# Tuning a nanobody against a DUF2513 domain-containing protein

Our target is a DUF2513 domain-containing protein: MFKGFAGSAKDKSTHAVNDLPSNNIELFDSYTGLILGRLYRNFPLPITLSAEEFIDYNTLENSNRQLLSQEENLFLATVKWLADVGYIHFDGMSGVSFFEVVLTSNGLLILRAFAEGQDGPPTLGEKLAQHIQGENPLELRNLVTQALNLGSQILSPMTRSGI

Our starting nanobody is: QVQLVETGGGLVQAGGSLRLSCAASGSISSTYDMGWFRQAPGKEREFVATIFWSDGKAYYADSVKGRFTISRDNGKNMVYLQMHSLKPEDTAIYYCAADDESDFGNAGRYQYWGQGTQVTVSS

Predicted starting complex, target first:
Amino acid sequence: MFKGFAGSAKDKSTHAVNDLPSNNIELFDSYTGLILGRLYRNFPLPITLSAEEFIDYNTLENSNRQLLSQEENLFLATVKWLADVGYIHFDGMSGVSFFEVVLTSNGLLILRAFAEGQDGPPTLGEKLAQHIQGENPLELRNLVTQALNLGSQILSPMTRSGI
Amino acid sequence: QVQLVETGGGLVQAGGSLRLSCAASGSISSTYDMGWFRQAPGKEREFVATIFWSDGKAYYADSVKGRFTISRDNGKNMVYLQMHSLKPEDTAIYYCAADDESDFGNAGRYQYWGQGTQVTVSS
């Protein structure tokens, strides 16, 4: 069962729930790379993904409930988007957690591709699986961009026509 | 409004078992999720288990799969957490929580929380 958002999130006061961080694309890339890497490392075992694994609550805790809420919303939206487009599957969600998350067959296919300019291993998935959070953010963004470019070619026509 | 009261916490030796109970008061409908969370000193609160009120489907954090079982009794508005094979790492305050999935104004967070019950697992 999914928790959807459809209320009056556009309230200009402190009640705005759907405000995004100013660095939303950078955070999306980071979450995407970390999520895909972890799923590749654990494939084919489904796992639970929770926002606290990706968001540094200690850095945000004392100063900004709004910023914390924005990052949580972005994480939730990132996982939902990856599932909707066809990289991953999950069985349900509650709070800030997604349950039984696993790569789809197309998600695995994308991550088994070699990185640009490479004729062999390691694959995109292997590189993402070995990535250490907080290190080499430009490499992470590059790997994510490659995965998303491949996905745009593979997922859009097959997902819409085959389901 | 929903109010939640946890019971069943205590001190137990590693390898032992404990059962937590959560009594819910107020109206609970088929759109509710009920869950258990925990928070160790100096750490962030983390997800443990959830059960959907409508069909009783349950989900678990990876760290507790196979050791913990969440269950419900709709007739008594009770949710339980049966814990087996307890480890010192399970030491925490355990909170019962509830969320109404039909409330679109509170995305991503549980709305109602109990006061917590202490579980201490000695090595």

Numbering runs sequentially along each chain, not by an antibody scheme. The nanobody begins against the target's strand residues Asp91, Ser94 and Phe99, with neighbouring loops and the helical Glu72 around them. Everything we will see, structures and effects on binding alike, is computed rather than measured. Each mutant is built from and compared with the incumbent, the best design so far.

## 1. Positions 59 and 105

We begin with Y59E+G105S, and predicted affinity is far lower. In CDR2, Tyr59 hydrogen-bonds to target Asp91 and rests against Phe99 and Glu100, while CDR3's Gly105 only grazes target Val17. The mutant cannot be placed reliably. Glutamate beside acidic residues is a plausible culprit, but both replacements came together.

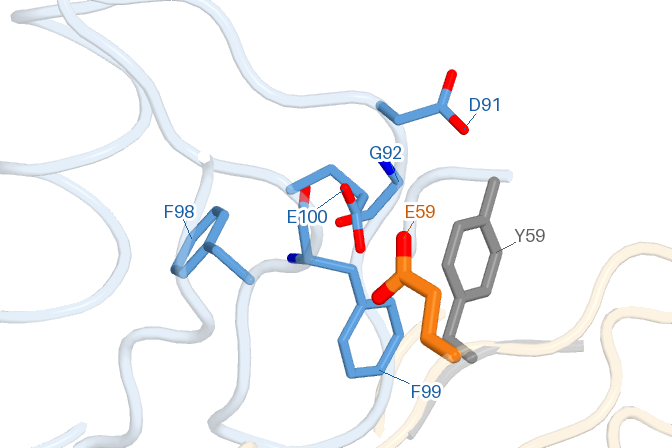
Y59E overlaid on the earlier pose near target Asp91, Phe99 and Glu100, with the old side chain gray, the new one orange and target residues blue. The close-ups each come from a single predicted structure, whose polar contacts are dashed; only those that persist from model to model count as bonds in the text.

## 2. Positions 57 and 111

K57L+Q111A ranks far lower, with no dependable pose. CDR2's Lys57 forms a salt bridge to target Asp91, which leucine cannot do. Since CDR3's Gln111 has no stable contact, I suspect the lost charge, though it isn't tested alone.

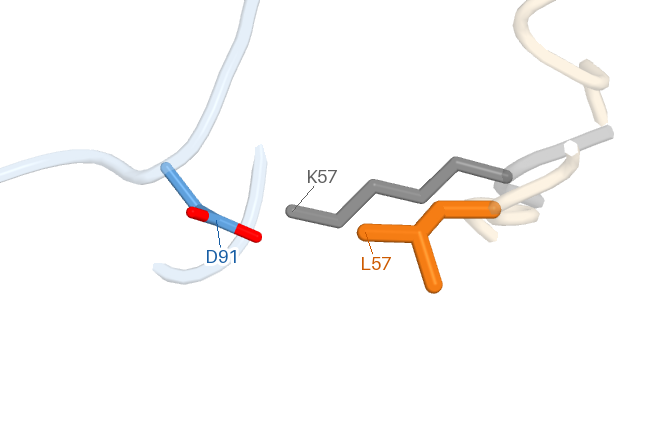
K57L overlaid on the earlier pose beside target Asp91.

## 3. Position 105

With G105F, predicted affinity is lower. The binder's glycine hardly meets the target, and the mutant's placement is uncertain. A bulky ring might crowd the interface or restrict CDR3, but the contacts cannot tell us.

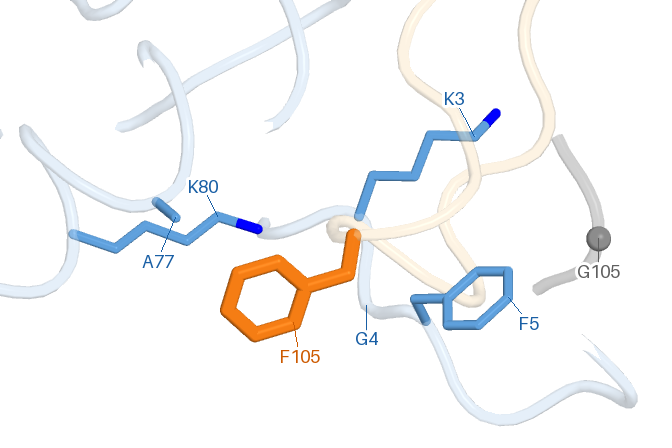
G105F overlaid on the earlier pose near target Lys3, Phe5, Ala77 and Lys80.

## 4. Position 59

Y59F ranks lower and leaves the pose in doubt. Phenylalanine keeps the binder's ring but lacks the hydroxyl, suggesting that the hydrogen bond to target Asp91 matters in its own right.

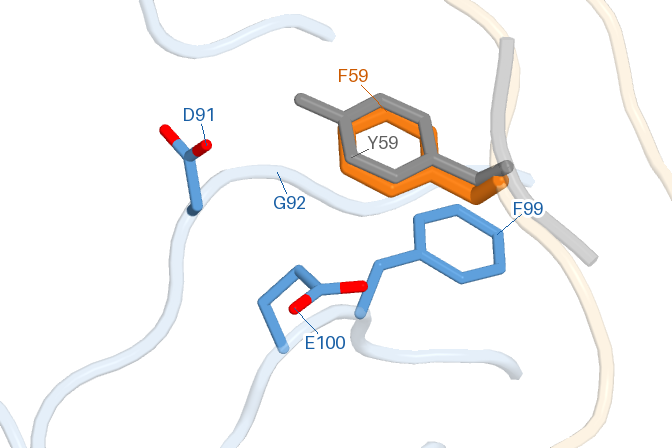
Y59F near target Asp91, Phe99 and Glu100.

## 5. Positions 104 and 107

F104S+A107S ranks higher and becomes the incumbent. Neither residue at CDR3 position 104 holds a steady contact, and position 107 goes from brushing target Asn73 to brushing Gln66 and Leu68.

Look instead at how the pose moves. Binder Arg109 now leans on target Leu68, and framework Glu44 leaves the like-charged target Asp56, giving up a hydrogen bond to the target's Tyr57 backbone. The added packing and eased repulsion may explain the gain, but we cannot credit either serine alone.

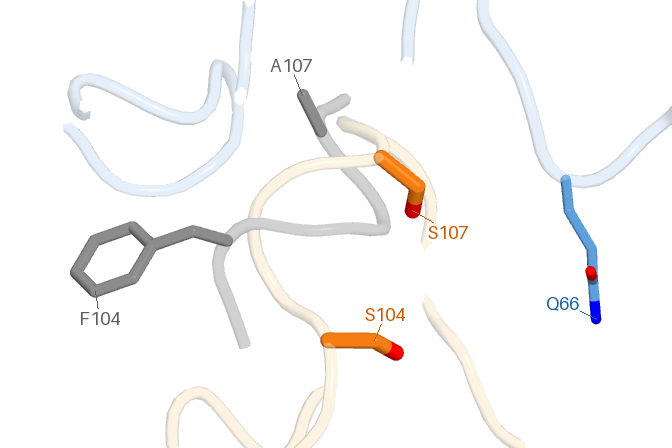
F104S+A107S near target Gln66, with the old binder overlaid on the new pose.

## 6. Position 109

For R109K, predicted affinity is far lower, and no trustworthy pose emerges. CDR3's Arg109 lies against target Gln66 and Leu68 and forms a salt bridge with Glu72, despite the positive Arg65 nearby. Lysine keeps the charge, so arginine's reach and broad, flat tip probably count too.

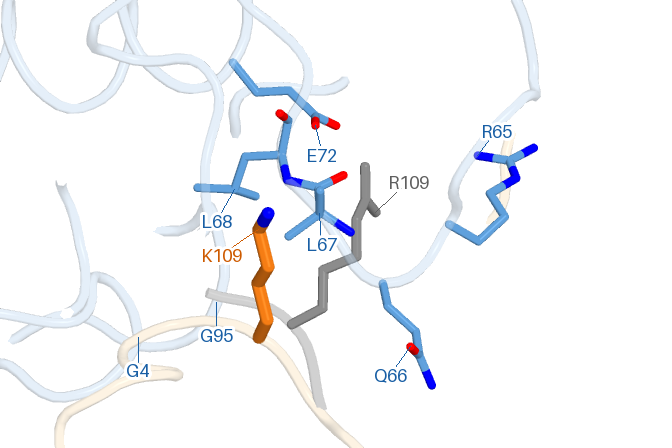
R109K overlaid on the earlier pose near target Arg65, Gln66, Leu68 and Glu72.

## 7. Position 101

E101K has higher predicted affinity, and we carry it forward. CDR3's Glu101 touched target Lys3 at the start but has no steady partner in the incumbent. The lysine just skims target Met93 as the pose shifts, so direct contacts don't explain the improvement.

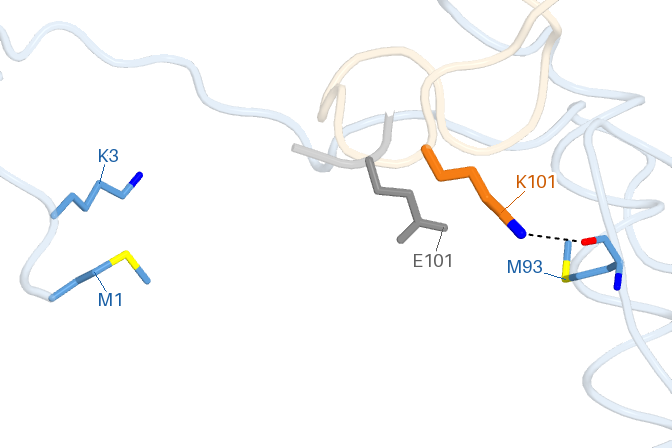
E101K near target Met1, Lys3 and Met93.

## 8. Position 50

T50Q ranks far lower. CDR2's compact Thr50 sits against target Phe99, whereas the mutant finds no convincing placement. Glutamine is longer and more polar, and presumably fits poorly against that ring.

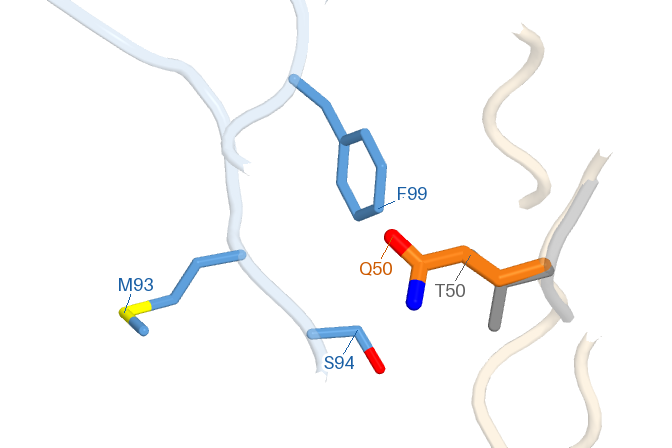
T50Q overlaid on the earlier pose near target Met93, Ser94 and Phe99.

## 9. Position 99

Predicted affinity is higher with D99N, our new incumbent. CDR3's Asp99, originally paired with target Lys3, by now only grazes Gly95. Asparagine hydrogen-bonds to target Ser94, the pose adjusts, and framework Lys65 gains a hydrogen bond to the target's Pro46 backbone. A neutral amide, able to both donate and accept, seems to suit this spot.

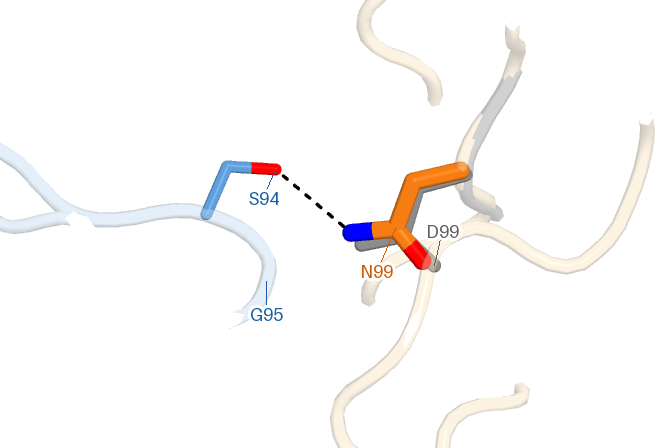
D99N near target Ser94 and Gly95, with the old binder overlaid on the new pose.

## 10. Position 33

D33N, the same chemical swap in CDR1, ranks far lower. Position 33 still hydrogen-bonds to target Ser94, but binder Asn99 no longer does. Perhaps the aspartate, purely an acceptor, organizes the bonds around that serine in a way an amide cannot.

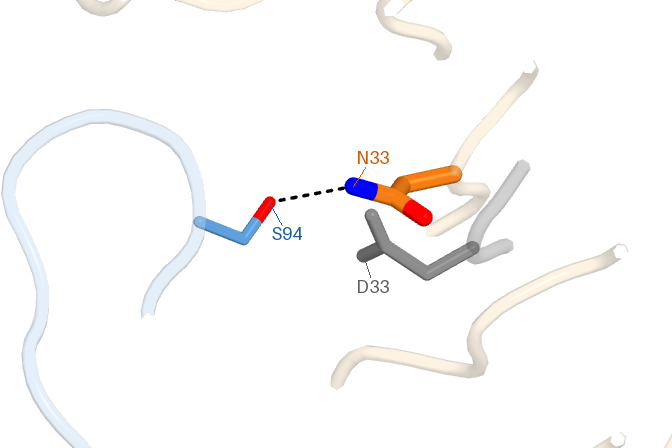
D33N beside target Ser94.

## 11. Positions 57 and 108

K57R+G108L gives lower predicted affinity. The binder's salt bridge from position 57 to target Asp91 fades to a glancing touch. In CDR3, Leu108 rests on target Gly95 and bonds to it backbone to backbone, where glycine made only faint contact. The pose shifts, and binder Asp62 settles against target Thr48. These gains may not repay the lost bridge, though we cannot separate the replacements.

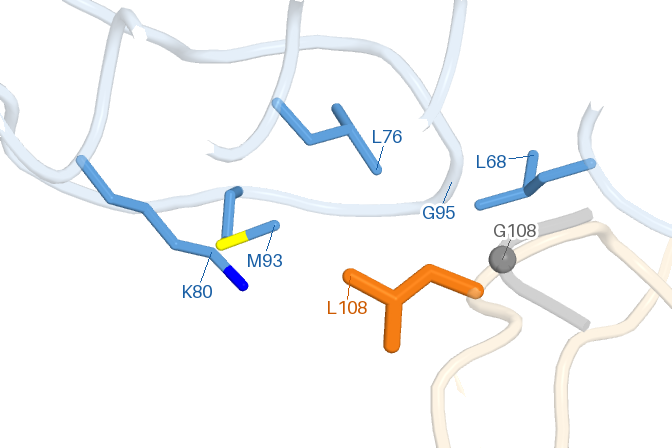
G108L near target Leu68, Met93 and Gly95.

## 12. Positions 59 and 108

Y59F+G108M ranks far lower. Binder Phe59 keeps its packing but loses the hydrogen bond to target Asp91, while Met108 reaches target Gln66. In the shifted pose, binder Ser107 gains a backbone hydrogen bond with target Leu68, and framework Glu46 leaves target Glu52. The missing hydroxyl probably contributes, given mutant 4, and methionine may add to the cost.

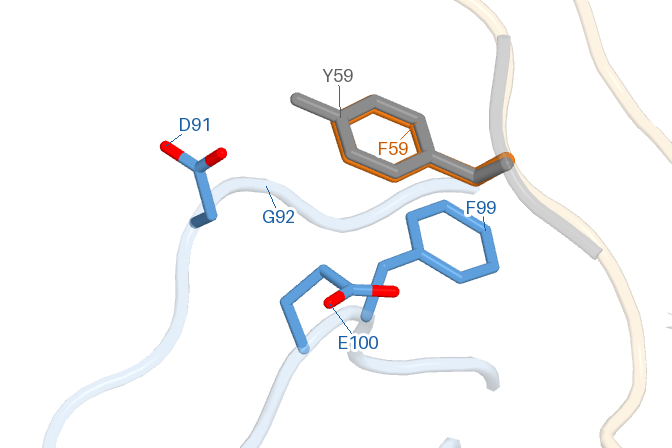
Y59F beside target Asp91, Phe99 and Glu100.

## 13. Positions 59 and 105

With Y59K+G105P, predicted affinity is far lower and the pose is unresolved. Lysine might seem suited to target Asp91 and Glu100, but it sacrifices the binder's ring against target Phe99. Proline stiffens CDR3 where Gly105 just brushes target Lys12. Either replacement could be responsible.

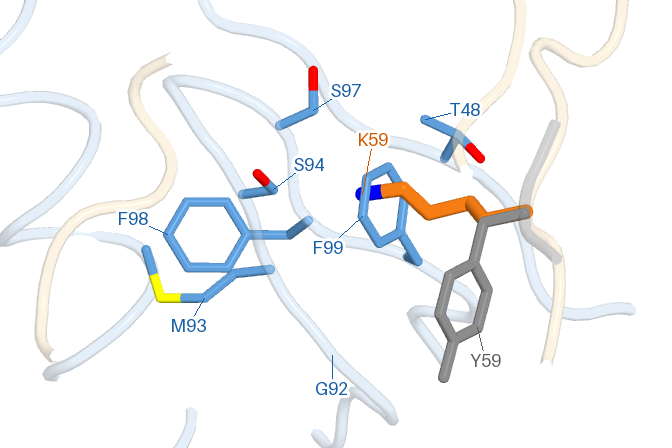
Y59K overlaid on the earlier pose near target Thr48, Ser94 and Phe99.

## 14. Positions 52 and 110

F52W+Y110N ranks far lower. CDR2's Phe52 lies against target Phe99, and CDR3's Tyr110 hydrogen-bonds to target Ser94 while covering it and Gly95. Neither replacement holds a contact. The binder moves, and its Phe47, Lys65 and Asn99 lose hydrogen bonds. Tryptophan may be too large, asparagine too short, or both.

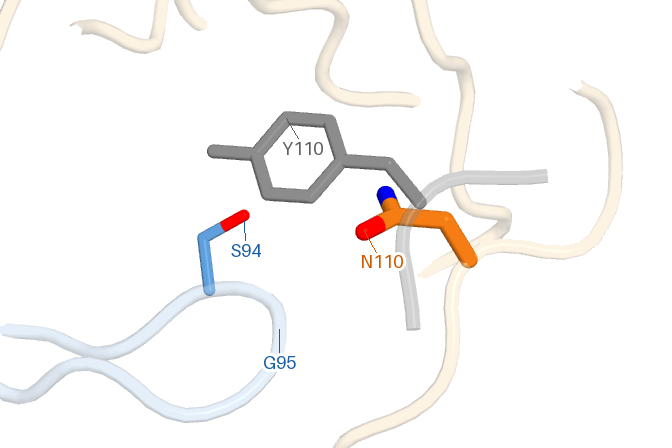
Y110N near target Ser94 and Gly95.

## 15. Position 106

N106T leaves predicted affinity about the same, so the incumbent stays. Neither side chain at this CDR3 position steadily engages the target, which fits the indifferent result.

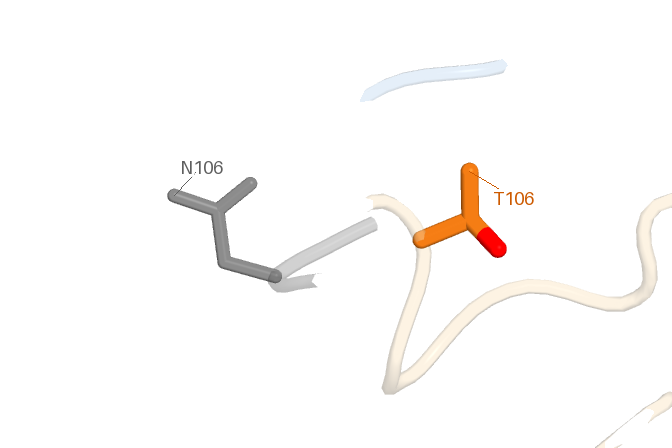
N106T with the old binder overlaid on the new pose and no target residue close enough to draw.

## 16. Position 52

F52M ranks far lower. Where the binder's phenylalanine presses on target Phe99, methionine only skims that ring, Met93 and Ser94. Framework Glu46 also loses its packing, and Lys65 its hydrogen bond to target Pro46. With the tryptophan mutant in mind, this suggests that phenylalanine's particular shape matters beyond hydrophobicity.

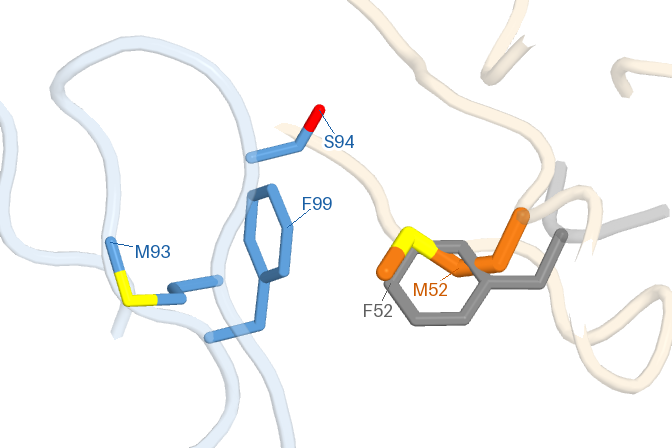
F52M near target Met93, Ser94 and Phe99.

## 17. Position 109

For R109S, predicted affinity is lower. The binder's serine keeps none of arginine's contacts with target Gln66, Leu68 and Glu72. As the pose shifts, binder Asp33 nestles against target Ser94, but Asn99 loses its hydrogen bond there. Arginine again appears to fit best, although the contacts don't explain why serine costs less than lysine.

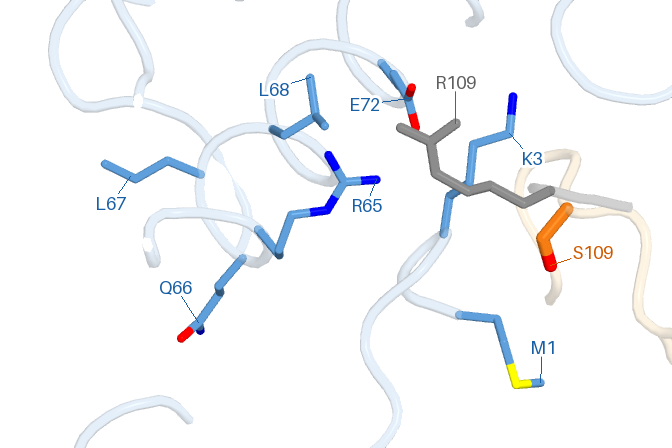
R109S near target Gln66, Leu68 and Glu72.

## The best design overall

The best design carries F104S+A107S+E101K+D99N, all in CDR3. It ranks far higher than the start, and its interface is predicted with confidence.

Its sequence is: QVQLVETGGGLVQAGGSLRLSCAASGSISSTYDMGWFRQAPGKEREFVATIFWSDGKAYYADSVKGRFTISRDNGKNMVYLQMHSLKPEDTAIYYCAANDKSDSGNSGRYQYWGQGTQVTVSS

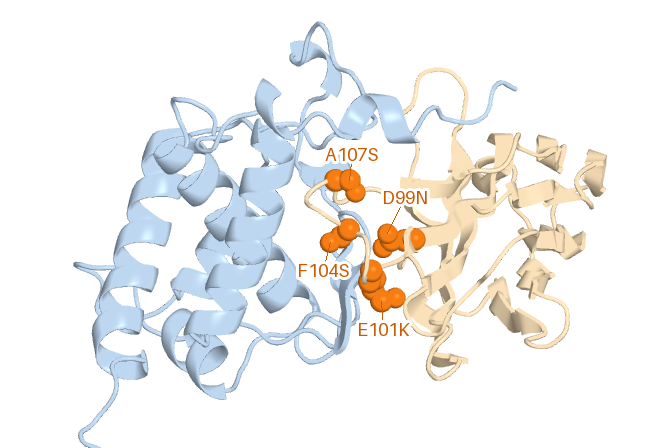
The final complex, with the target pale blue, the binder pale orange and side chains that differ from the start as orange spheres.

## What this target wants

The predictions favor a close fit around the target's strand residues. Its Phe99 is met by binder Phe47, a compact Thr50, and the rings of Phe52 and Tyr59. Its Asp91 takes a hydrogen bond from Tyr59 and a salt bridge from Lys57. Its Ser94 is best served by an acidic Asp33, a neutral Asn99 and the aromatic hydroxyl of Tyr110, although Lys57 and Tyr110 were only replaced alongside other residues.

Around that core, the models favor arginine at binder position 109, spanning target Gln66, Leu68 and Glu72. The framework contributes too, with binder Tyr60 and Asp62 bonding to target Thr48, and Lys65 pairing with target Glu100.

Avoid assuming that a conservative swap is safe at these contacts, since Y59F, R109K and D33N all lower predicted affinity. Avoid a longer polar side chain at binder position 50, and be wary of bulk at Gly105 and Gly108. The predicted gains come instead from loosely engaged CDR3 positions, with serines together at 104 and 107, lysine at 101 and asparagine at 99.